The target is ErpA, an iron-sulfur cluster insertion protein from Baumannia cicadellinicola subsp. Homalodisca coagulata. Its site combines the N-terminal segment, an acidic loop leading into a strand, and a short, partly hydrophobic helix.

The target sequence is: MNEMIRFPLQLTDSAINRIKTLIAEEANPHLKFRVYITGGGCSGLQYGFTFDDKVNEEDIAIEKQGVVLIVDPISLQYLLGGLVDYSEGLKGSRFFIINPNVQTTCSCGSSFSMT

The starting binder, a 126-residue nanobody, is: EVQLVESGGGLVQPGGSLRLSCAASGFTADYYWEYWVRQAPGKGLEWVATIVWKRNLIYYVDSVKGRFTISRDNAKKSLYLQMNSLRAEDTAVYYCARLDVDENDSGYQVPVYYYRGQGTLVTVSS

Folding the sequences together gives this model.
Amino acid sequence: MNEMIRFPLQLTDSAINRIKTLIAEEANPHLKFRVYITGGGCSGLQYGFTFDDKVNEEDIAIEKQGVVLIVDPISLQYLLGGLVDYSEGLKGSRFFIINPNVQTTCSCGSSFSMT
Amino acid sequence: EVQLVESGGGLVQPGGSLRLSCAASGFTADYYWEYWVRQAPGKGLEWVATIVWKRNLIYYVDSVKGRFTISRDNAKKSLYLQMNSLRAEDTAVYYCARLDVDENDSGYQVPVYYYRGQGTLVTVSS
Repeated sequence: MNEMIRFPLQLTDSAINRIKTLIAEEANPHLKFRVYITGGGCSGLQYGFTFDDKVNEEDIAIEKQGVVLIVDPISLQYLLGGLVDYSEGLKGSRFFIINPNVQTTCSCGSSFSMT
Repeated sequence: EVQLVESGGGLVQPGGSLRLSCAASGFTADYYWEYWVRQAPGKGLEWVATIVWKRNLIYYVDSVKGRFTISRDNAKKSLYLQMNSLRAEDTAVYYCARLDVDENDSGYQVPVYYYRGQGTLVTVSS
């Protein structure tokens, strides 16, 4: 009995459009959008987002609408079935993950606990 | 048909050892990553260890470094997790998992399928 997952991580149109804007502002079309997991934050694990022009050999890539999302294979284990989104609000703008496999996030939206 | 089948779980006292096995069959991908992940009662999945086939790269979560060893027997197409100095916190269902990848036209490694077995229960208790 095996579980198979075909689309490990997705991007909303809002996230794609924001990534494209940020890449255009840097005038570097080779930038990729890196998603990663690190320790810390309110709940013990934390999503991170950065732009990177290098892709490591073990990285997994997801291309959509001209945007390349990259993630290391360890971080991917925490992101399976997740959706990268971008929001703007009066208190600031940020990228975040909607992940149905996590139960609790910090009020900042950047950290989670495994449940 | 592809299969991942875990075995070797059981009840063990704190400080004890277990060796988990994962038999793989039916896979044809040339590049893949293999994992042990675990799920404690009432908790989400936690990554434990990774071995990258053909590159001999091995990674562990900090909480198991020095206690657990991931390995592979290529002739038997089997993945192993040797667990020593077991603690109550290690109680979980342990799954082997495998990510098959391919290279797209741009030269990137892209995911094809992620597989996870049915799991084997490890209970560490007095």

Numbering runs sequentially along each chain and follows no antibody scheme. All structures and outcomes here are computed predictions, and none has been confirmed by experiment. Each round applies mutations to the template, the best binder so far.

What happens with p.Trp33Lys + p.Gln109Ala? Trp33 in CDR1 rests against target Glu58, Ile60 and Pro73, while Gln109 in CDR3 shares a backbone hydrogen bond with target Ala61. The variant underperforms in silico and is set aside. It has no reliable predicted placement, so loss of the broad aromatic ring is only a possible cause.

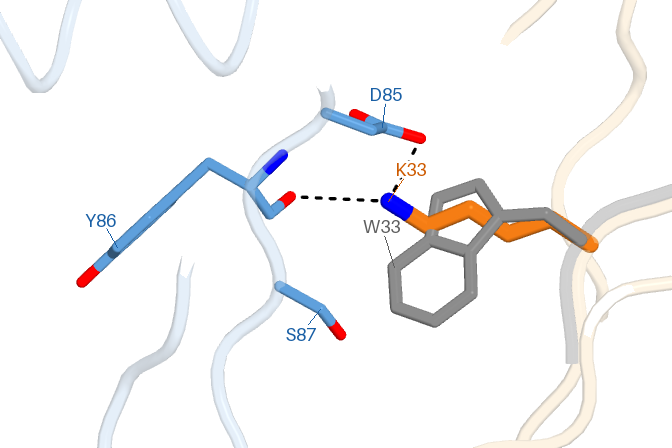
The p.Trp33Lys site is shown with the old binder laid onto the new pose, the old side chain gray, the new one orange, and target Asp85, Tyr86 and Ser87 blue. Throughout, dashed lines are the polar contacts of just the one model drawn; only those that persist from model to model count as bonds in the text.

How does p.Trp33Val + p.Tyr35Phe fare? Both lie in CDR1, where Trp33 covers the patch around target Ile60 and Tyr35 meets target Gln77. By the model, this variant is less likely to bind, so the template stays. Its position on ErpA is uncertain, and either the smaller side chain or the missing hydroxyl could be responsible.

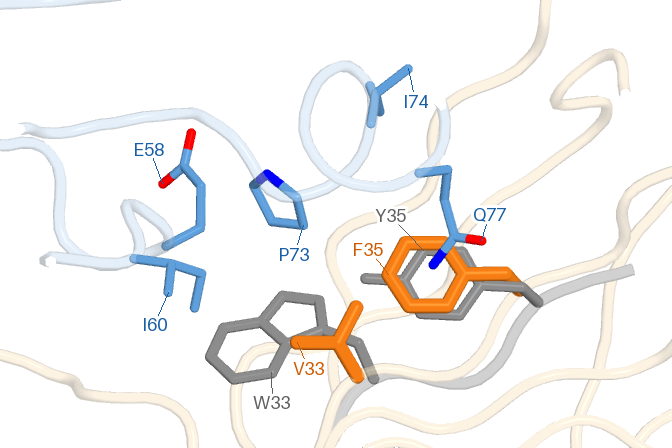
The mutations p.Trp33Val + p.Tyr35Phe appear with target Glu58, Ile60, Pro73, Ile74 and Gln77.

What follows from p.Ser106Gly + p.Pro111Trp in CDR3? Ser106 has no lasting contact, whereas Pro111 sits against target Pro8 and Ile60. The pair underperforms in silico and is dropped. No dependable arrangement emerges; tryptophan may be too bulky here, or glycine may loosen the loop.

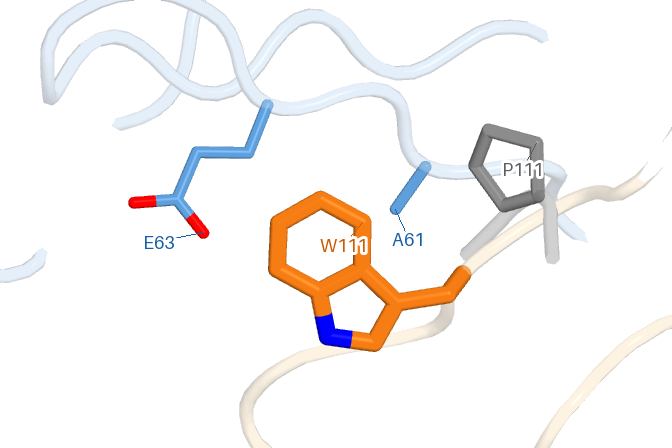
With the old binder laid onto the new pose, p.Pro111Trp appears beside target Ala61 and Glu63.

What does p.Tyr59Trp + p.Val101Tyr do? Tyr59 in CDR2 touches target Ile74, and Val101 in CDR3 touches target Ile60. The model makes binding less likely, leaving the template unchanged. Both side chains grow, so crowding is plausible, but the complex is too uncertain to show it.

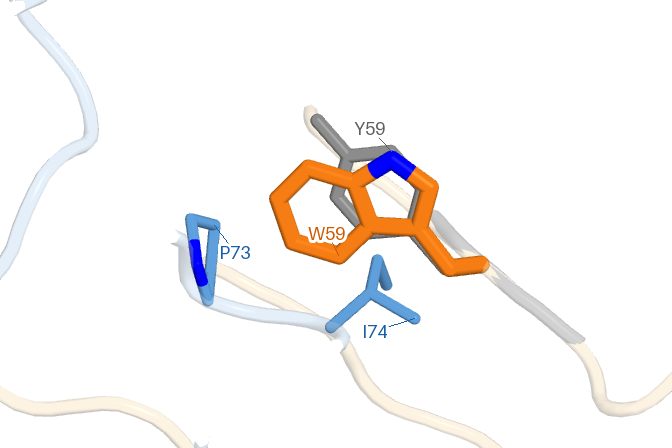
Target Pro73 and Ile74 accompany p.Tyr59Trp, with the old binder laid onto the new pose.

How does CDR3 respond to p.Asn104Arg + p.Tyr108Val? Asn104 hydrogen-bonds to target Glu63, and Tyr108 spreads over target Lys32, Val55, Ala61 and Val68. In silico the variant underperforms, and it is discarded. Its contacts cannot be assigned with confidence, though valine probably cannot cover the surface that the ring does.

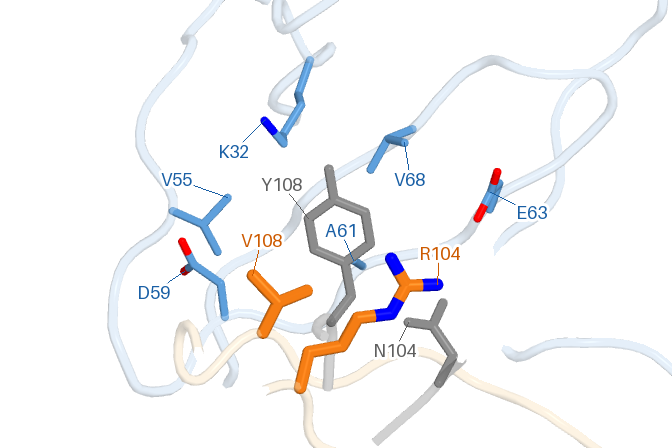
The mutations p.Asn104Arg + p.Tyr108Val appear with target Lys32, Val55, Asp59, Ala61, Glu63 and Val68.

What comes of p.Trp33Arg + p.Arg55Lys? Trp33 lies on target Glu58, Ile60 and Pro73, and Arg55 in CDR2 forms a salt bridge with target Glu57. This variant slightly outperforms the template in silico and replaces it. Arg33 makes a salt bridge to target Glu58, hydrogen-bonds to its backbone and still touches Ile60, while binder Lys55 has no steady partner. The new bonds to the acidic loop may just outweigh the lost bridge.

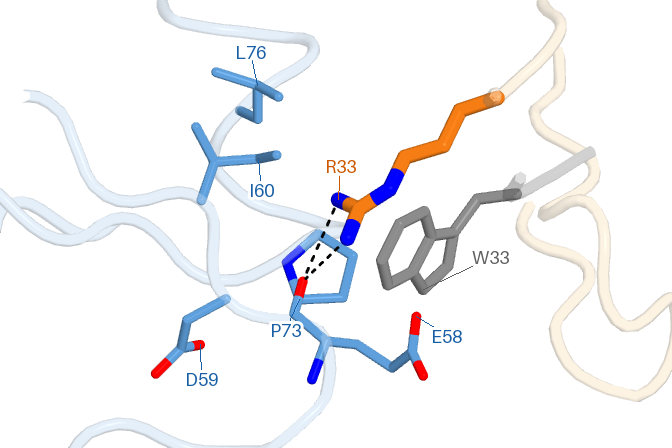
Target Glu58, Asp59, Ile60, Pro73 and Leu76 are drawn around p.Trp33Arg.

What is the effect of p.Thr50Glu + p.Lys54Arg in CDR2? Thr50 only grazes target Gln77, and Lys54 has no consistent contact. The result is less likely to bind, by the model, and is not kept. No trustworthy pose is found, but a negative charge near the target's nonpolar Pro73 and Ile74 could be costly to bury.

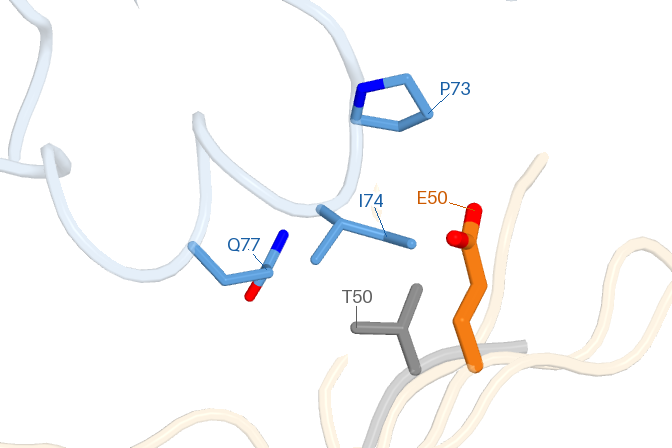
The mutation p.Thr50Glu is shown near target Pro73, Ile74 and Gln77.

What if two CDR3 hydroxyls are removed by p.Tyr108Phe + p.Tyr114Phe? Tyr108 contacts target Lys32, Val55 and Ala61; Tyr114 pairs with the backbone of target Ile5 and touches Ile5, Pro8 and Leu80. The variant performs about the same in silico, and the template stays. Both phenylalanines retain most of these contacts, suggesting that the rings matter more than the hydroxyls.

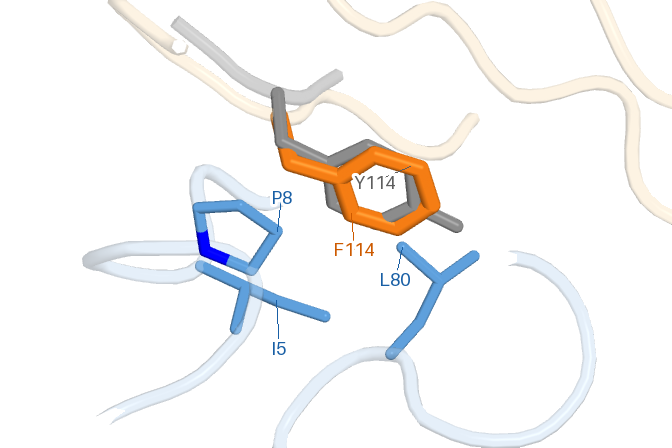
Target Ile5, Pro8 and Leu80 are drawn beside p.Tyr114Phe.

How does p.Ile58Thr fare on its own? Binder Ile58, in CDR2, makes no regular contact with ErpA. The mutant underperforms in silico, so isoleucine remains. Its placement is unreliable, and the contacts do not explain the result.

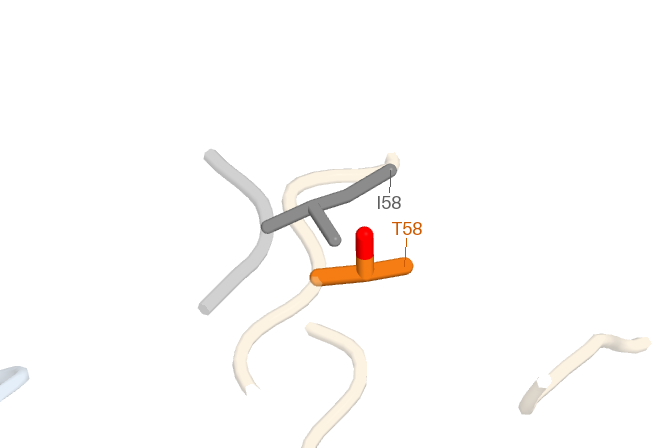
The mutation p.Ile58Thr is shown with no target residue close enough to draw.

What does a round of p.Arg33Tyr + p.Tyr113Gly bring? Arg33 engages target Glu58 and Ile60, and Tyr113 in CDR3 leans on target Met4. By the model, the variant is more likely to bind, and it becomes the template. Tyr33 keeps the hydrogen bond to the target's Glu58 backbone while covering Glu58, Ile60 and Pro73, and Gly113 hardly reaches target Met4. Binder Tyr35 and Gly44 gain hydrogen bonds to the backbones of target Pro73 and Met114, respectively. Tyrosine may combine tryptophan's packing with arginine's hydrogen bonding, although the glycine could also contribute.

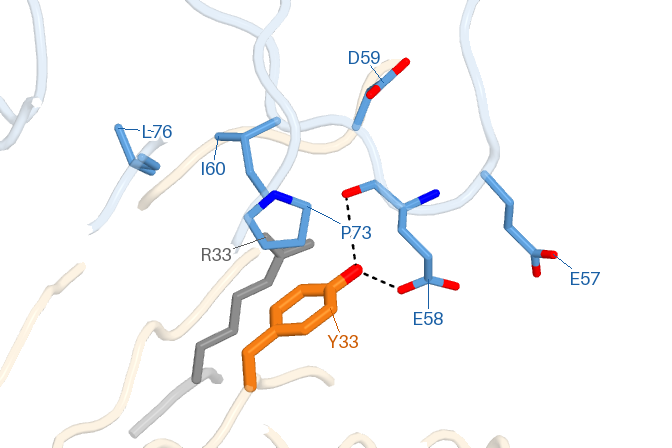
The mutation p.Arg33Tyr appears with target Glu57 through Ile60, Pro73 and Leu76.

What happens with p.Gln109Trp alone? Gln109 now hydrogen-bonds to the target backbone at Glu58 and Asp59, touches Ile60 and pairs with Ala61. The model finds binding about as likely as before, and the template is retained. Trp109 preserves the main-chain pairing and bonds to the backbone of target Glu57, so glutamine's particular side-chain bonds seem replaceable.

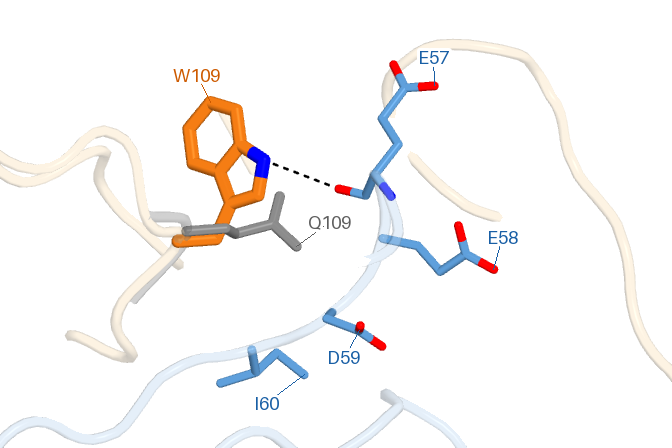
Target Glu57, Glu58, Asp59 and Ile60 accompany p.Gln109Trp.

Where does p.Lys55Arg + p.Val110Ile lead? In this template Lys55 forms a salt bridge with target Glu57, and Val110 in CDR3 contacts target Ala61. The variant roughly ties in silico and is not carried forward. Arg55 bridges to both target Glu57 and Glu58, but Ile110 only brushes target Ala61, and binder Tyr33 and Gly44 lose hydrogen bonds. Gains and losses may cancel.

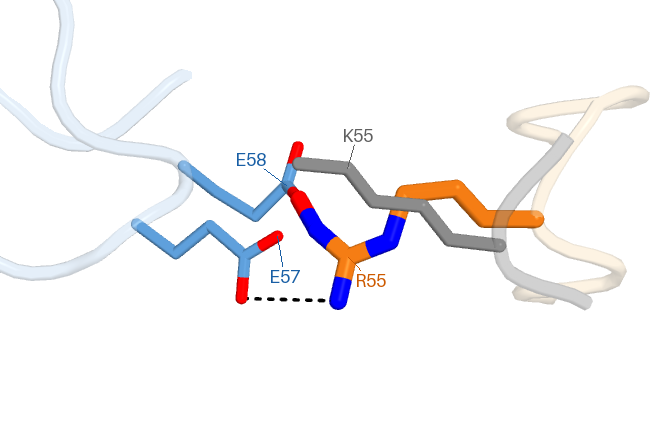
The mutation p.Lys55Arg is shown with target Glu57 and Glu58.

What results from p.Thr50Met + p.Gln109Ile? Thr50 scarcely reaches target Ile74, while Gln109 runs along the target from Glu58 to Ala61. This variant outperforms the template by a wide margin in silico and takes its place. Met50 settles against target Pro73 and Ile74, and Ile109 keeps only the backbone bond to target Ala61. A longer nonpolar side chain plausibly fills space beside the helix, but neither mutation is tested alone.

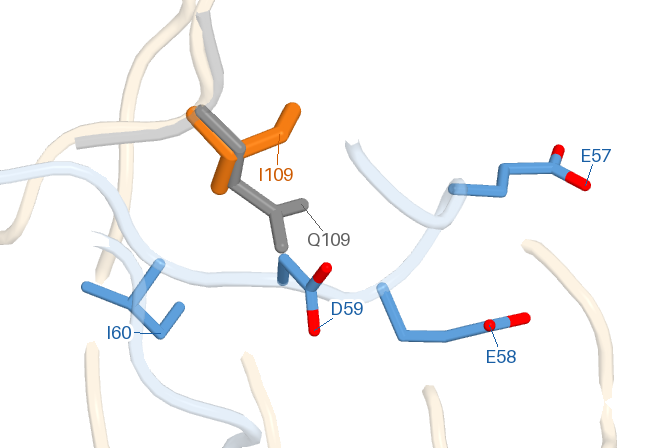
Target Glu57, Glu58, Asp59 and Ile60 are drawn near p.Gln109Ile.

How does p.Tyr35Val + p.Asn104His compare? Tyr35 hydrogen-bonds to target Gln77 and the Pro73 backbone, and Asn104 to target Glu63. The variant is far less likely to bind, by the model, and is dropped. Val35 makes only glancing contact with target Gln77, and His104 holds no partner. Losing hydrogen bonds at two separate parts of the site probably accounts for the fall.

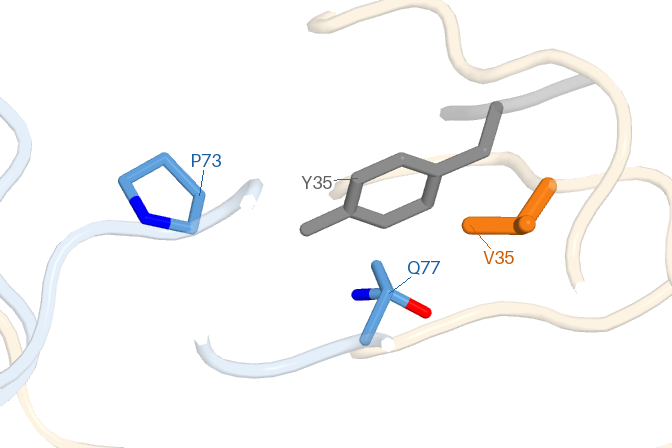
The mutation p.Tyr35Val appears beside target Pro73 and Gln77.

What about p.Lys55Ser + p.Pro111Tyr? Lys55 pairs with the charge of target Glu57, and Pro111 nestles among target Pro8, Ile60 and Ile62. The combination underperforms in silico, so the template holds. Ser55 forms no salt bridge, and Tyr111 contacts target Ile5, Arg6, Pro8 and Leu76. Either the lost charge or the move away from target Ile60 and Ile62 may be the cost.

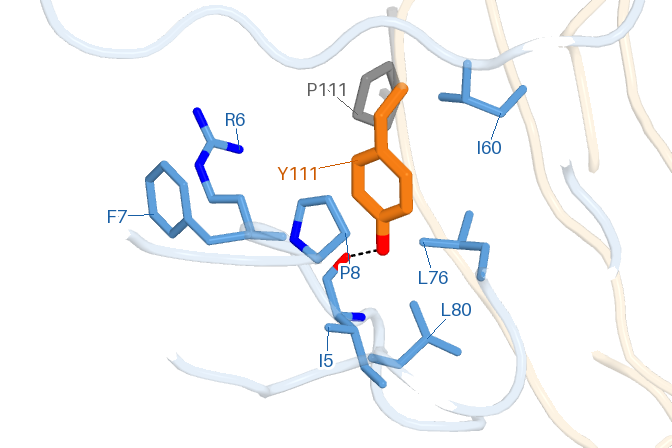
The mutation p.Pro111Tyr is shown with target Ile5 through Pro8, Ile60, Leu76 and Leu80.

What does the single mutation p.Ser106Arg do? Ser106 still has no stable partner on ErpA. By the model, the mutant is slightly more likely to bind, and it becomes the template. Arg106 forms a salt bridge with target Glu63. That charge pair is the likely source of the gain, perhaps small because water competes for both groups.

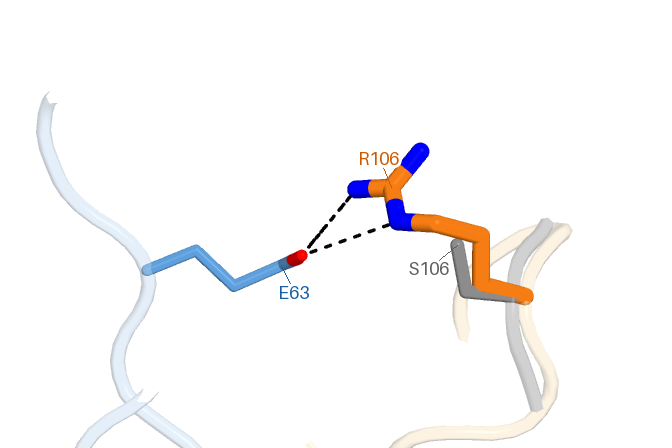
Target Glu63 is drawn next to p.Ser106Arg.

How does p.Val101Ile + p.Ile109Leu turn out? Val101 lightly touches target Ile60, and Ile109 pairs with the backbone of target Ala61. In silico the pair underperforms and is left behind. Ile101 now packs against target Ile60 and Leu109 against target Glu58, yet binder Met50 loses target Ile74, and binder Val2 and Trp47 lose hydrogen bonds. The altered shapes may shift the binder at the expense of distant contacts.

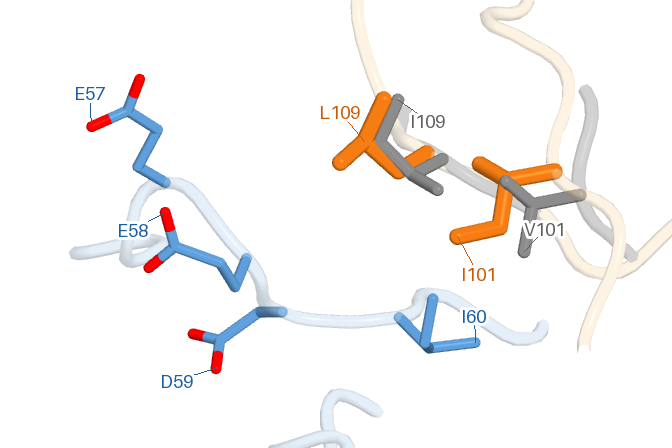
The mutations p.Val101Ile + p.Ile109Leu appear with target Glu57 through Ile60.

What follows from p.Pro111Met + p.Val112Glu? Pro111 contacts target Pro8, Ile60 and Ile62, and its neighbor Val112 skims target Arg6. The variant is about as likely to bind, by the model, and the template is unchanged. Met111 lies along target Ile5 through Pro8 and Leu80, while Glu112 finds no lasting partner. Flexible methionine may trade one nonpolar patch for another.

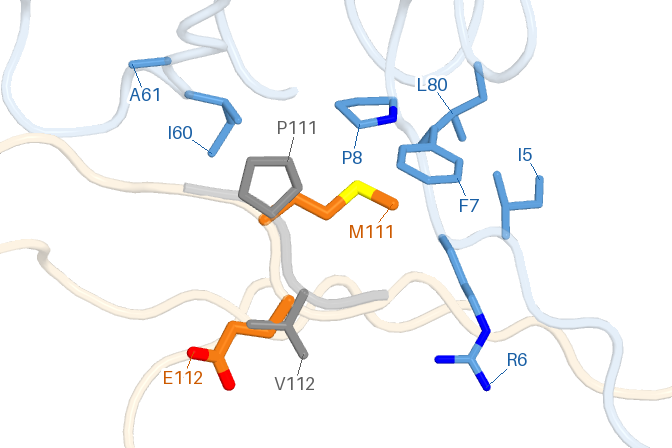
Target Ile5 through Pro8, Ile60, Ala61 and Leu80 accompany p.Pro111Met + p.Val112Glu.

What is the effect of p.Ile109His + p.Pro111Ala? Ile109 supplies the backbone bond to target Ala61, and Pro111 spans target Pro8, Ile60 and Ile62. The variant underperforms severely in silico and is not kept. His109 retains the bond, but Ala111 reaches only target Pro8, and binder Trp47 loses target Tyr78. Alanine probably leaves a gap and frees the loop, though histidine may share the blame.

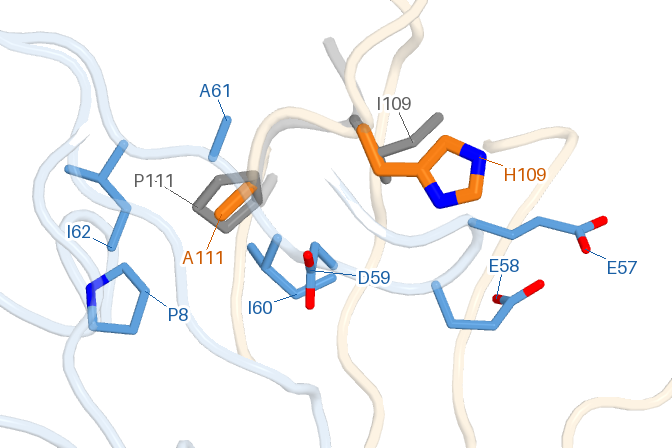
The mutations p.Ile109His + p.Pro111Ala appear with target Pro8 and Glu57 through Ile62.

The best design in the series differs from the start by p.Trp33Tyr + p.Thr50Met + p.Arg55Lys + p.Ser106Arg + p.Gln109Ile + p.Tyr113Gly. It far outperforms the starting binder in silico, and its interface is predicted with confidence.

Its sequence is: EVQLVESGGGLVQPGGSLRLSCAASGFTADYYYEYWVRQAPGKGLEWVAMIVWKKNLIYYVDSVKGRFTISRDNAKKSLYLQMNSLRAEDTAVYYCARLDVDENDRGYIVPVGYYRGQGTLVTVSS

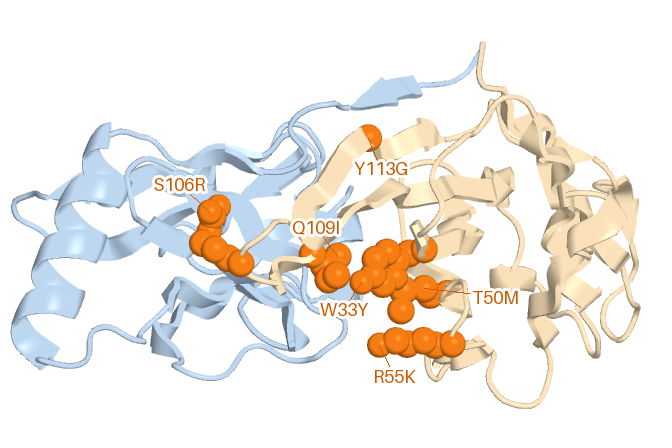
The whole final complex shows the target in pale blue, the binder in pale orange and the side chains that differ from the start as orange spheres.

Against ErpA, the predictions favor a closely fitted nonpolar center edged with polar bonds. On the binder, that means tyrosines at 33 and 35, which both pack and hydrogen-bond around target Glu58, Pro73 and Gln77, and methionine at 50 together with isoleucine at 109. Binder position 108 suits an aromatic ring, 114 accepts tyrosine or phenylalanine, and 111 suits proline, with methionine tolerated. Binder Lys55, Asn104 and Arg106 complement the target's acidic Glu57, Glu58 and Glu63. The favored design also keeps its Trp47 against the helix and pairs its backbone at 109, 114 and 116 with target Ala61, Ile5 and Glu3.

The predictions disfavor threonine at binder position 58. They also disfavor variants with lysine or valine at 33, phenylalanine or valine at 35, glutamate at 50, valine at 108, larger residues at 59 and 101, alanine, leucine or histidine at 109, and alanine or a large aromatic at 111, though each of these is seen only alongside a second mutation.